# Side-chain replacements in a minibinder against a DsbD-like protein

The target was a Flavobacteriaceae protein containing a thiol:disulfide interchange protein DsbD N-terminal domain.

Target sequence: MSFYNIIWCLLFSLLCCQQKQFVRLVDDDIKINKQDEVISITIPFEILEGYHIQALSETLDNLIPTEITFDPPYGSHVIKYEFVNVHYDTVILNKITHRVLSKEFDVIVTLKYDRDVEHKNLKLEGNLYYQTCNDRQCFFPRMYSFGVTF

Starting 65-residue minibinder: MVYIKEVKVKFSEKQNMWELEFTLSDLPKPQYLFFTSLEDALKVLEAAKKGIGGGEFDPDKFESL

Structure prediction before any mutation:
Amino acid sequence: MSFYNIIWCLLFSLLCCQQKQFVRLVDDDIKINKQDEVISITIPFEILEGYHIQALSETLDNLIPTEITFDPPYGSHVIKYEFVNVHYDTVILNKITHRVLSKEFDVIVTLKYDRDVEHKNLKLEGNLYYQTCNDRQCFFPRMYSFGVTF
Amino acid sequence: MVYIKEVKVKFSEKQNMWELEFTLSDLPKPQYLFFTSLEDALKVLEAAKKGIGGGEFDPDKFESL
């Protein structure tokens, strides 16, 4: 085992905590609208140029459709969520039609506070599970973990 | 630590692409890559076979063609 293999193992261990992402949350464009005990959070995402991710329904074997989940903070719960401002696209990859998302999309999540709960500096955690393709290949599925303070 | 246990290649008629199936340690389901060309799929297959039993799985190594 060479010295370079040992260095690679150490660097790889640091990288194993973070998988490269093709999608990012646009923090500066998060919108929070609070009215009574209902909170609407608009969470904007950007997709890396030159790539697309599978849309919300899967018709192809072993390709993962885009899915989002939320872990609301103690004292609140998710009422609903929806994908909005979505750049839907149809891409033909090697003569097969893929329904995809490209460029950007938003997710609006609606939360409700439980009565009598302190509601300052709460954090909504979420996970985006998706699979990315470009013109030549489809990459391993990704899990993008994110948080929004509200 | 996740490592490669097995890698297989086949042509997927549904995707019309070459499918690589990675069986990984500590994961209950295989992970899949797809390529439009056989040449790219075979390069990745060769690299993946060299990694069986050799070290921790690095997905970036198989995605930067």

The site centred on a target loop running from Arg136 to Phe140. The binder's third strand and the loop after it lay along this segment, making backbone hydrogen bonds to Cys138 and Arg136. Other binder residues met the target's Leu60–Leu63 loop, Leu93, Asn94 and Arg142. All structures and effects described here came from computation, and none was measured in an experiment.

## Trial 1: Leu45Lys

Leu45, in the binder's first helix, had no lasting contact with the target. With lysine there, predicted binding was about the same, and leucine stayed. The lysine also made no steady contact, which probably explained why the added charge mattered so little.

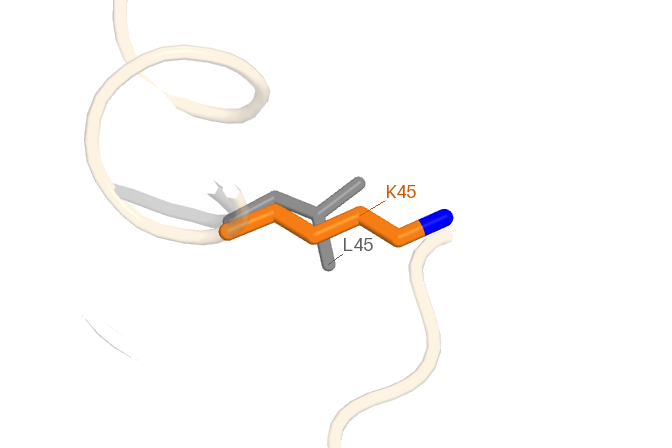
Leu45Lys, with the old binder overlaid on the new pose and no target residue near enough to draw; close-ups show old side chains gray, new ones orange and target residues blue. Each close-up shows one of several predicted models, with close polar atoms joined by dashes; the discussion ignores those that don't recur across predictions.

## Trial 2: Thr36Val

The binder's loop residue Thr36 touched target Leu93, Asn94 and Arg136, hydrogen-bonding to the Arg136 backbone. The valine variant was predicted to bind more tightly and became the best design so far. Valine kept the backbone pairing and still touched Asn94 and Arg136. It has threonine's shape with a methyl in place of the hydroxyl, so this partly greasy spot may have preferred a nonpolar group.

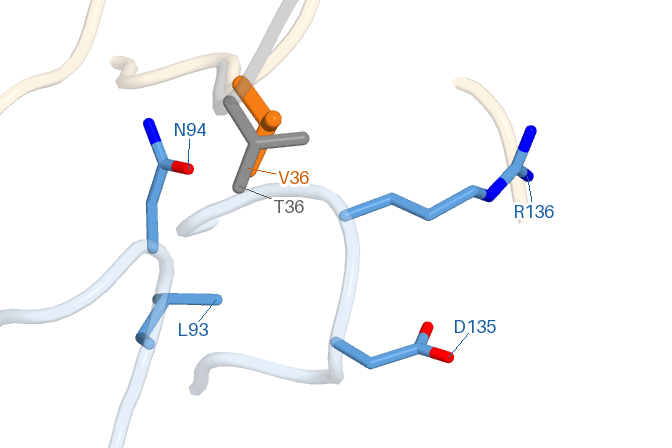
Thr36Val with target Leu93, Asn94, Asp135 and Arg136.

## Trial 3: Phe34Tyr

Phe34, on the binder's third strand, rested against target Asn62, Leu63 and Cys138 and paired with the Cys138 backbone. Predicted affinity fell with tyrosine, and the replacement was dropped. The ring lost its contact with Asn62 while keeping the others. Its new hydroxyl found no steady target partner, a possible cost in this setting.

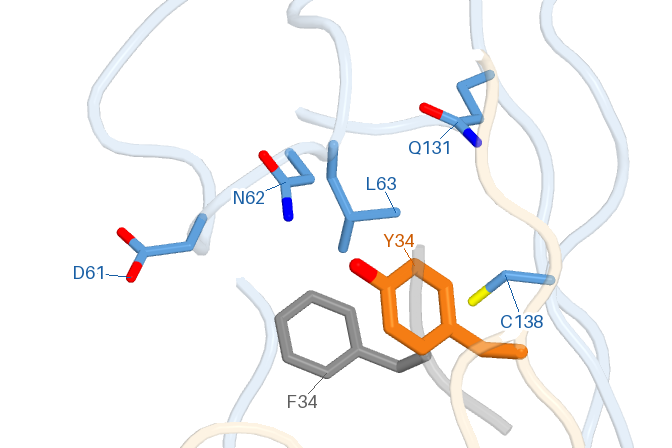
Phe34Tyr with target Asn62, Leu63 and Cys138.

## Trial 4: Lys14Gln

Lys14, in a binder loop, formed a salt bridge with target Asp61. Glutamine left predicted affinity essentially unchanged and was not adopted. It touched Leu60 and Asp61 and hydrogen-bonded to the Asp61 backbone, perhaps making up for the lost charge pair.

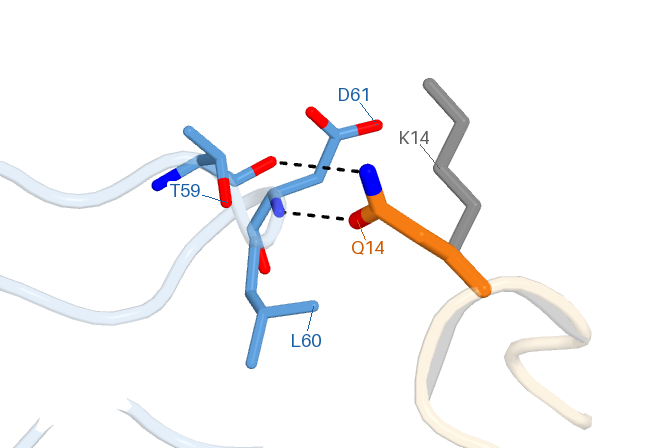
Lys14Gln with target Thr59, Leu60 and Asp61.

## Trial 5: Leu33Tyr

Leu33, on the binder's third strand, lay against target Phe139 and Phe140. The tyrosine variant was expected to be a weaker binder and was set aside. Tyrosine additionally reached Cys138, but the binder's Phe57 lost contact with target Phe140, and its Glu63 lost a hydrogen bond to that residue's backbone. The larger side chain may have crowded its neighbours.

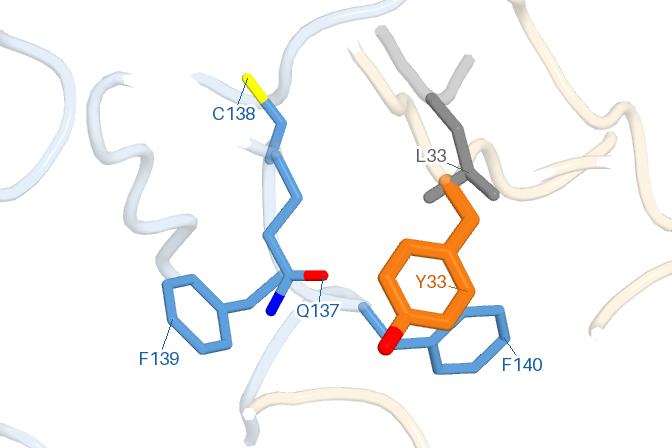
Leu33Tyr with target Cys138, Phe139 and Phe140.

## Trial 6: Lys14Gln/Gln31Ile/Phe34Tyr/Lys61Tyr

Binder Lys14 paired with target Asp61, Gln31 on the third strand touched Phe140, and Phe34 met Asn62, Leu63 and Cys138. Lys61, in the binder's second helix, had no steady contact. Predicted binding was stronger, and all four replacements were carried forward.

Ile31 touched Phe140 plus Trp8 and Phe12 in the target's helical N-terminal region. Binder Leu27 and Phe57 gained contacts there too. Gln14 hydrogen-bonded to Asp61, Tyr34 now hydrogen-bonded to Asn62, and Tyr61 stayed clear of the target. The enlarged hydrophobic patch was a plausible cause, though no replacement could be credited individually. Neither Lys14Gln nor Phe34Tyr had helped alone.

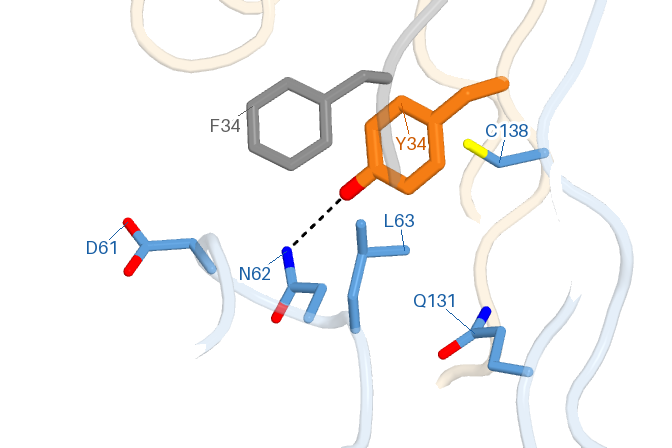
Phe34Tyr with target Asp61, Asn62, Leu63, Gln131 and Cys138.

## Trial 7: Gln14Arg/Leu27Lys/Asp40Phe/Glu63Met

Binder Gln14 touched target Leu60 and Asp61, and the loop residue Leu27 nestled against Leu11, Phe12 and Leu15. In the binder's helices, Asp40 and Glu63 formed salt bridges with target Arg136 and Arg142, respectively. The variant was predicted to bind more weakly and was discarded.

Arg14 made a salt bridge with Asp61, but Lys27 only grazed Tyr129 and Phe40 only grazed Gln137. Met63 touched target Lys20, Phe22 and Phe139, without glutamate's polar bonds. Losing two salt bridges and a hydrophobic contact patch probably outweighed the gains, although the shares could not be separated.

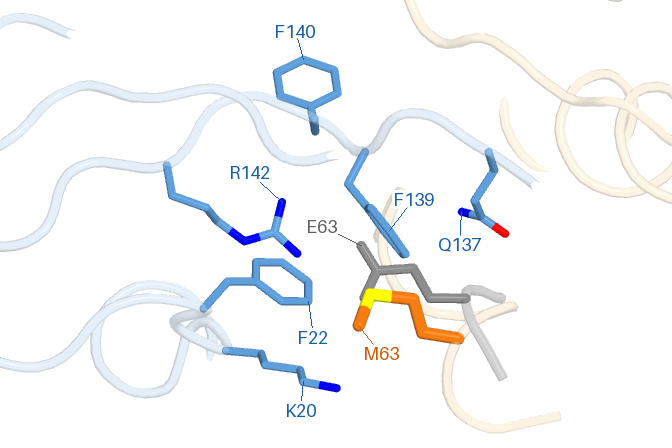
Glu63Met with target Lys20, Phe22, Phe139, Phe140 and Arg142.

## Trial 8: Gln15Leu/Leu27Trp/Phe57Trp/Pro59Ile

The binder's loop residue Gln15 touched target Leu60 and Leu63 and hydrogen-bonded to the Asp61 backbone. Binder Leu27 met target Leu11, Phe12 and Leu15, while Phe57 and Pro59 each met Phe12, Cys16 and Phe140. Predicted affinity fell, and the set was not kept.

The binder shifted on the target. Its new Leu15 touched Leu60, Asp61 and Leu63, but Trp27 had no steady contact. Trp57 and Ile59 both lost Phe12 and Cys16 while retaining Phe140. The bulkier residues may have fitted poorly against the target's helical surface.

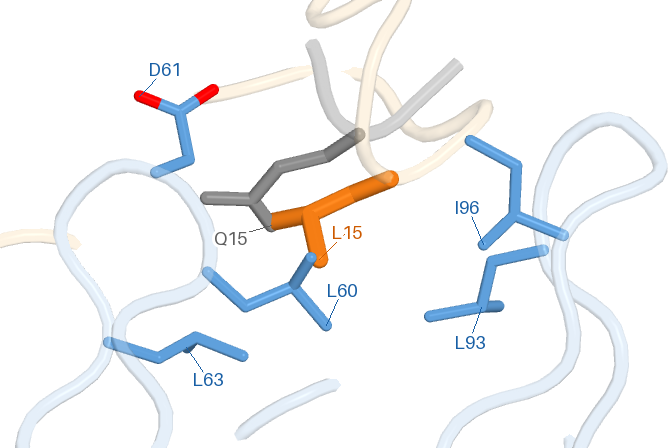
Gln15Leu with target Leu60, Asp61 and Leu63.

## Trial 9: Lys8Glu

Lys8, on the binder's first strand, made no persistent contact with the target. Reversing its charge made no real difference to predicted binding, so lysine remained. Glutamate was likewise out of contact, suggesting that the position lay outside the interface.

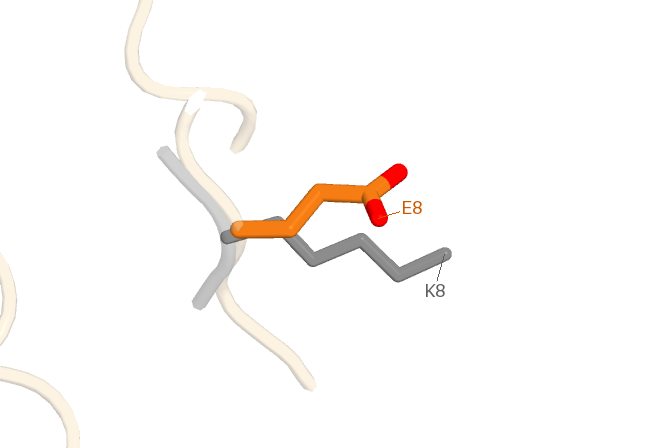
Lys8Glu, with no target residue close enough to draw.

## Trial 10: Val36Tyr

In the best design so far, binder Val36 touched target Leu93, Asn94 and Arg136. The tyrosine variant was predicted to bind about equally well and was not taken up. Tyrosine kept the backbone pairing with Arg136 and lay against it and Asp135. The broad ring may have compensated for the lost Leu93 and Asn94 contacts.

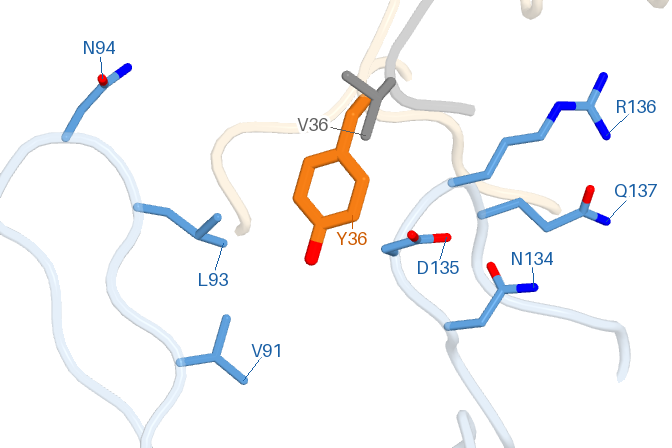
Val36Tyr with target Leu93, Asn94, Asp135 and Arg136.

## Trial 11: Val36Gln

The same binder valine, beside target Leu93, Asn94 and Arg136, was next replaced by glutamine. Predicted binding was much weaker, and valine stayed. Gln36 retained only its contacts with Arg136, and binder Asn16 lost its hydrogen bonds to target Asn94. A flexible polar side chain perhaps supplied neither valine's compact nonpolar surface nor tyrosine's ring, although the contacts did not fully explain so large a drop.

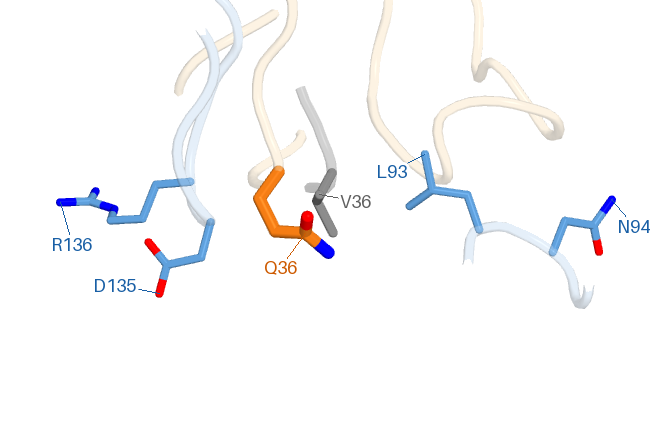
Val36Gln with target Leu93, Asn94, Asp135 and Arg136.

## Trial 12: Glu63Asp

Binder Glu63 touched target Phe139 and Phe140, hydrogen-bonded to Gln137 and the Phe140 backbone, and formed a salt bridge with Arg142. Predicted affinity held steady with aspartate, and glutamate was retained. The shorter acid kept all these interactions except the bond to Gln137, so the carboxylate seemed to matter more than side-chain length.

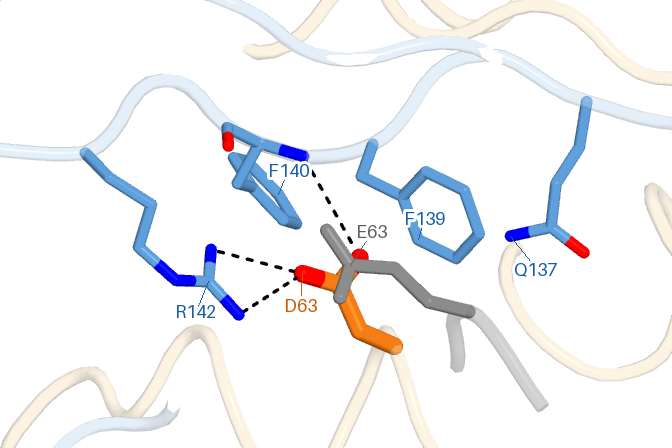
Glu63Asp with target Gln137, Phe139, Phe140 and Arg142.

## Trial 13: Lys29Arg

Lys29, in a binder loop, leaned on target Trp8. The arginine variant was expected to be neither a stronger nor a weaker binder and was not kept. Arginine also touched Trp8, as might be expected of another long, positive side chain beside an aromatic ring.

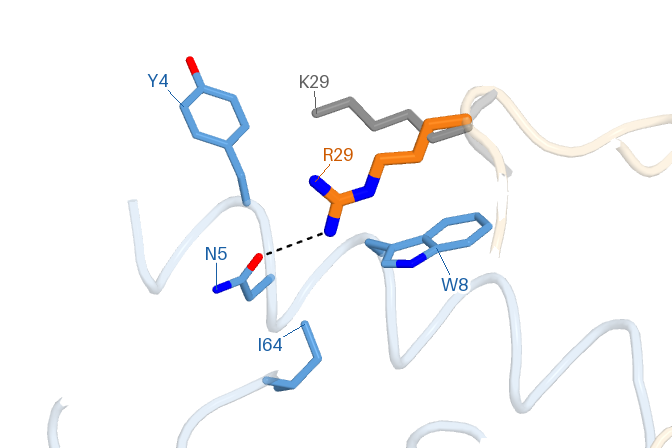
Lys29Arg with target Tyr4, Asn5 and Trp8.

## Trial 14: Gln15Leu

Binder Gln15 sat against target Leu60 and Leu63, with a hydrogen bond to the Asp61 backbone. With leucine alone substituted, predicted affinity rose, giving a new best design so far.

Leucine gave up that bond but touched all three residues, and binder Ser12 gained a hydrogen bond to Asp61. A nonpolar side chain probably suited the two target leucines, enough to offset binder Asn16 losing its bonds to Asn94 and binder Glu19 lying near the like-charged Asp61. The result suggested that the accompanying replacements had caused the decline in trial 8.

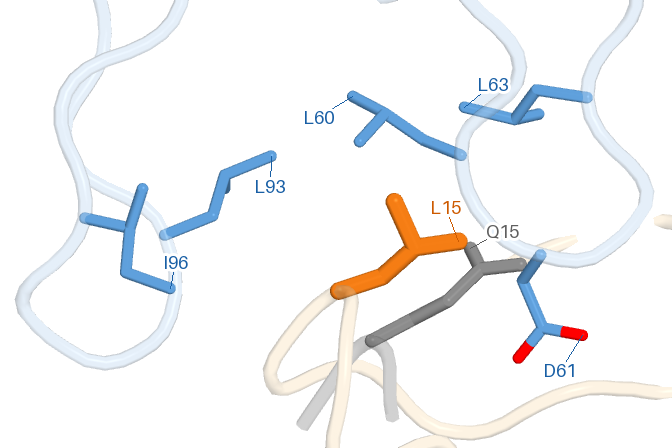
Gln15Leu with target Leu60, Asp61, Leu63, Leu93 and Ile96.

## Trial 15: Ser12Gly/Gln14Ser/Lys29Arg/Tyr34Leu

Binder Ser12 and Gln14 hydrogen-bonded to target Asp61, and Lys29 touched Tyr4 and Trp8. Tyr34 met Leu63 and Cys138 and hydrogen-bonded to the Asn62 backbone. The combination was expected to be a weaker binder and was dropped.

Gly12 scarcely reached Asp61, though Ser14 bonded to it, and Arg29 had no steady contact. Leu34 kept Leu63 and Cys138 but lost the bond to Asn62. Reduced contact at several places probably contributed, with no single cause isolated.

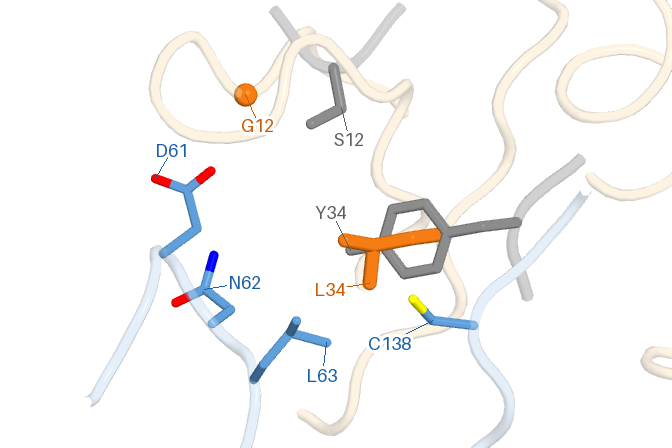
Tyr34Leu and Ser12Gly with target Asp61, Asn62, Leu63 and Cys138.

## Trial 16: Lys29Ala

Binder Lys29 lay against target Tyr4 and Trp8. Trimming it to alanine left predicted binding about level, and lysine was kept. Alanine merely brushed target Ile7, which suggested that the lysine's aromatic contacts had contributed little.

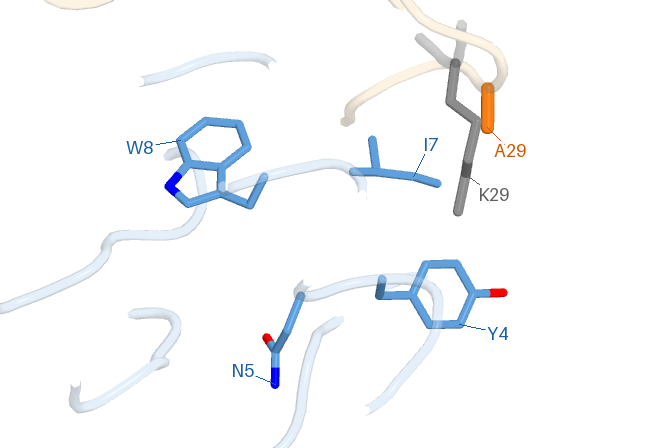
Lys29Ala with target Tyr4, Asn5, Ile7 and Trp8.

## The final design

The best design overall came from trial 14 and carried Lys14Gln/Gln15Leu/Gln31Ile/Phe34Tyr/Thr36Val/Lys61Tyr. It was predicted to bind much more tightly than the starting design, with a confidently modelled interface.

Final sequence: MVYIKEVKVKFSEQLNMWELEFTLSDLPKPIYLYFVSLEDALKVLEAAKKGIGGGEFDPDYFESL

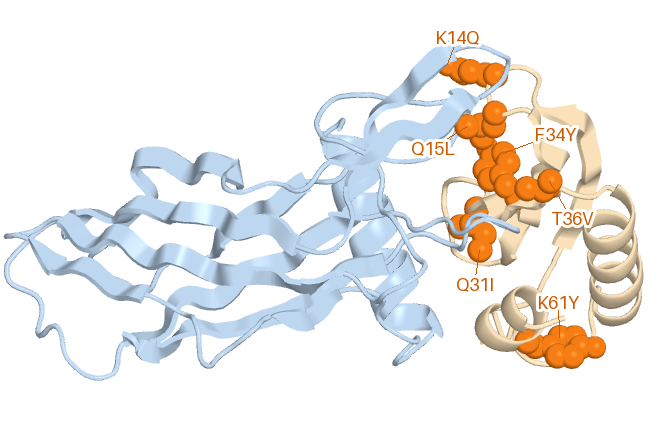
The final complex, with the target pale blue, the binder pale orange and side chains that differ from the start as orange spheres.

## What this target wants from a binder

The predictions favored backbone pairing from binder positions 34 and 36 to target Cys138 and Arg136, surrounded by well-fitted nonpolar side chains. The clearest individual preferences were valine at 36, where tyrosine was tolerated, and leucine at 15, facing target Leu60 and Leu63. Leucine suited position 33 better than tyrosine. At 34, phenylalanine beat tyrosine in isolation, and tyrosine was retained only as part of a combination in which its hydroxyl found a partner.

Evidence from combined replacements also favored binder Leu27, Ile31, Phe57 and Pro59 over the hydrophobic surface formed by target Trp8, Phe12, Phe140 and their neighbours. It supported keeping an acid at 63, of either length, near target Arg142, and possibly Asp40 as well. Binder positions 8, 14, 29 and 45 were indifferent to the single replacements tried.

The changes to avoid, by these predictions, were glutamine at 36, extra bulk around target Phe140 and Phe12, and combinations that put a charge into the hydrophobic patch while stripping away the acidic partners of the target's arginines.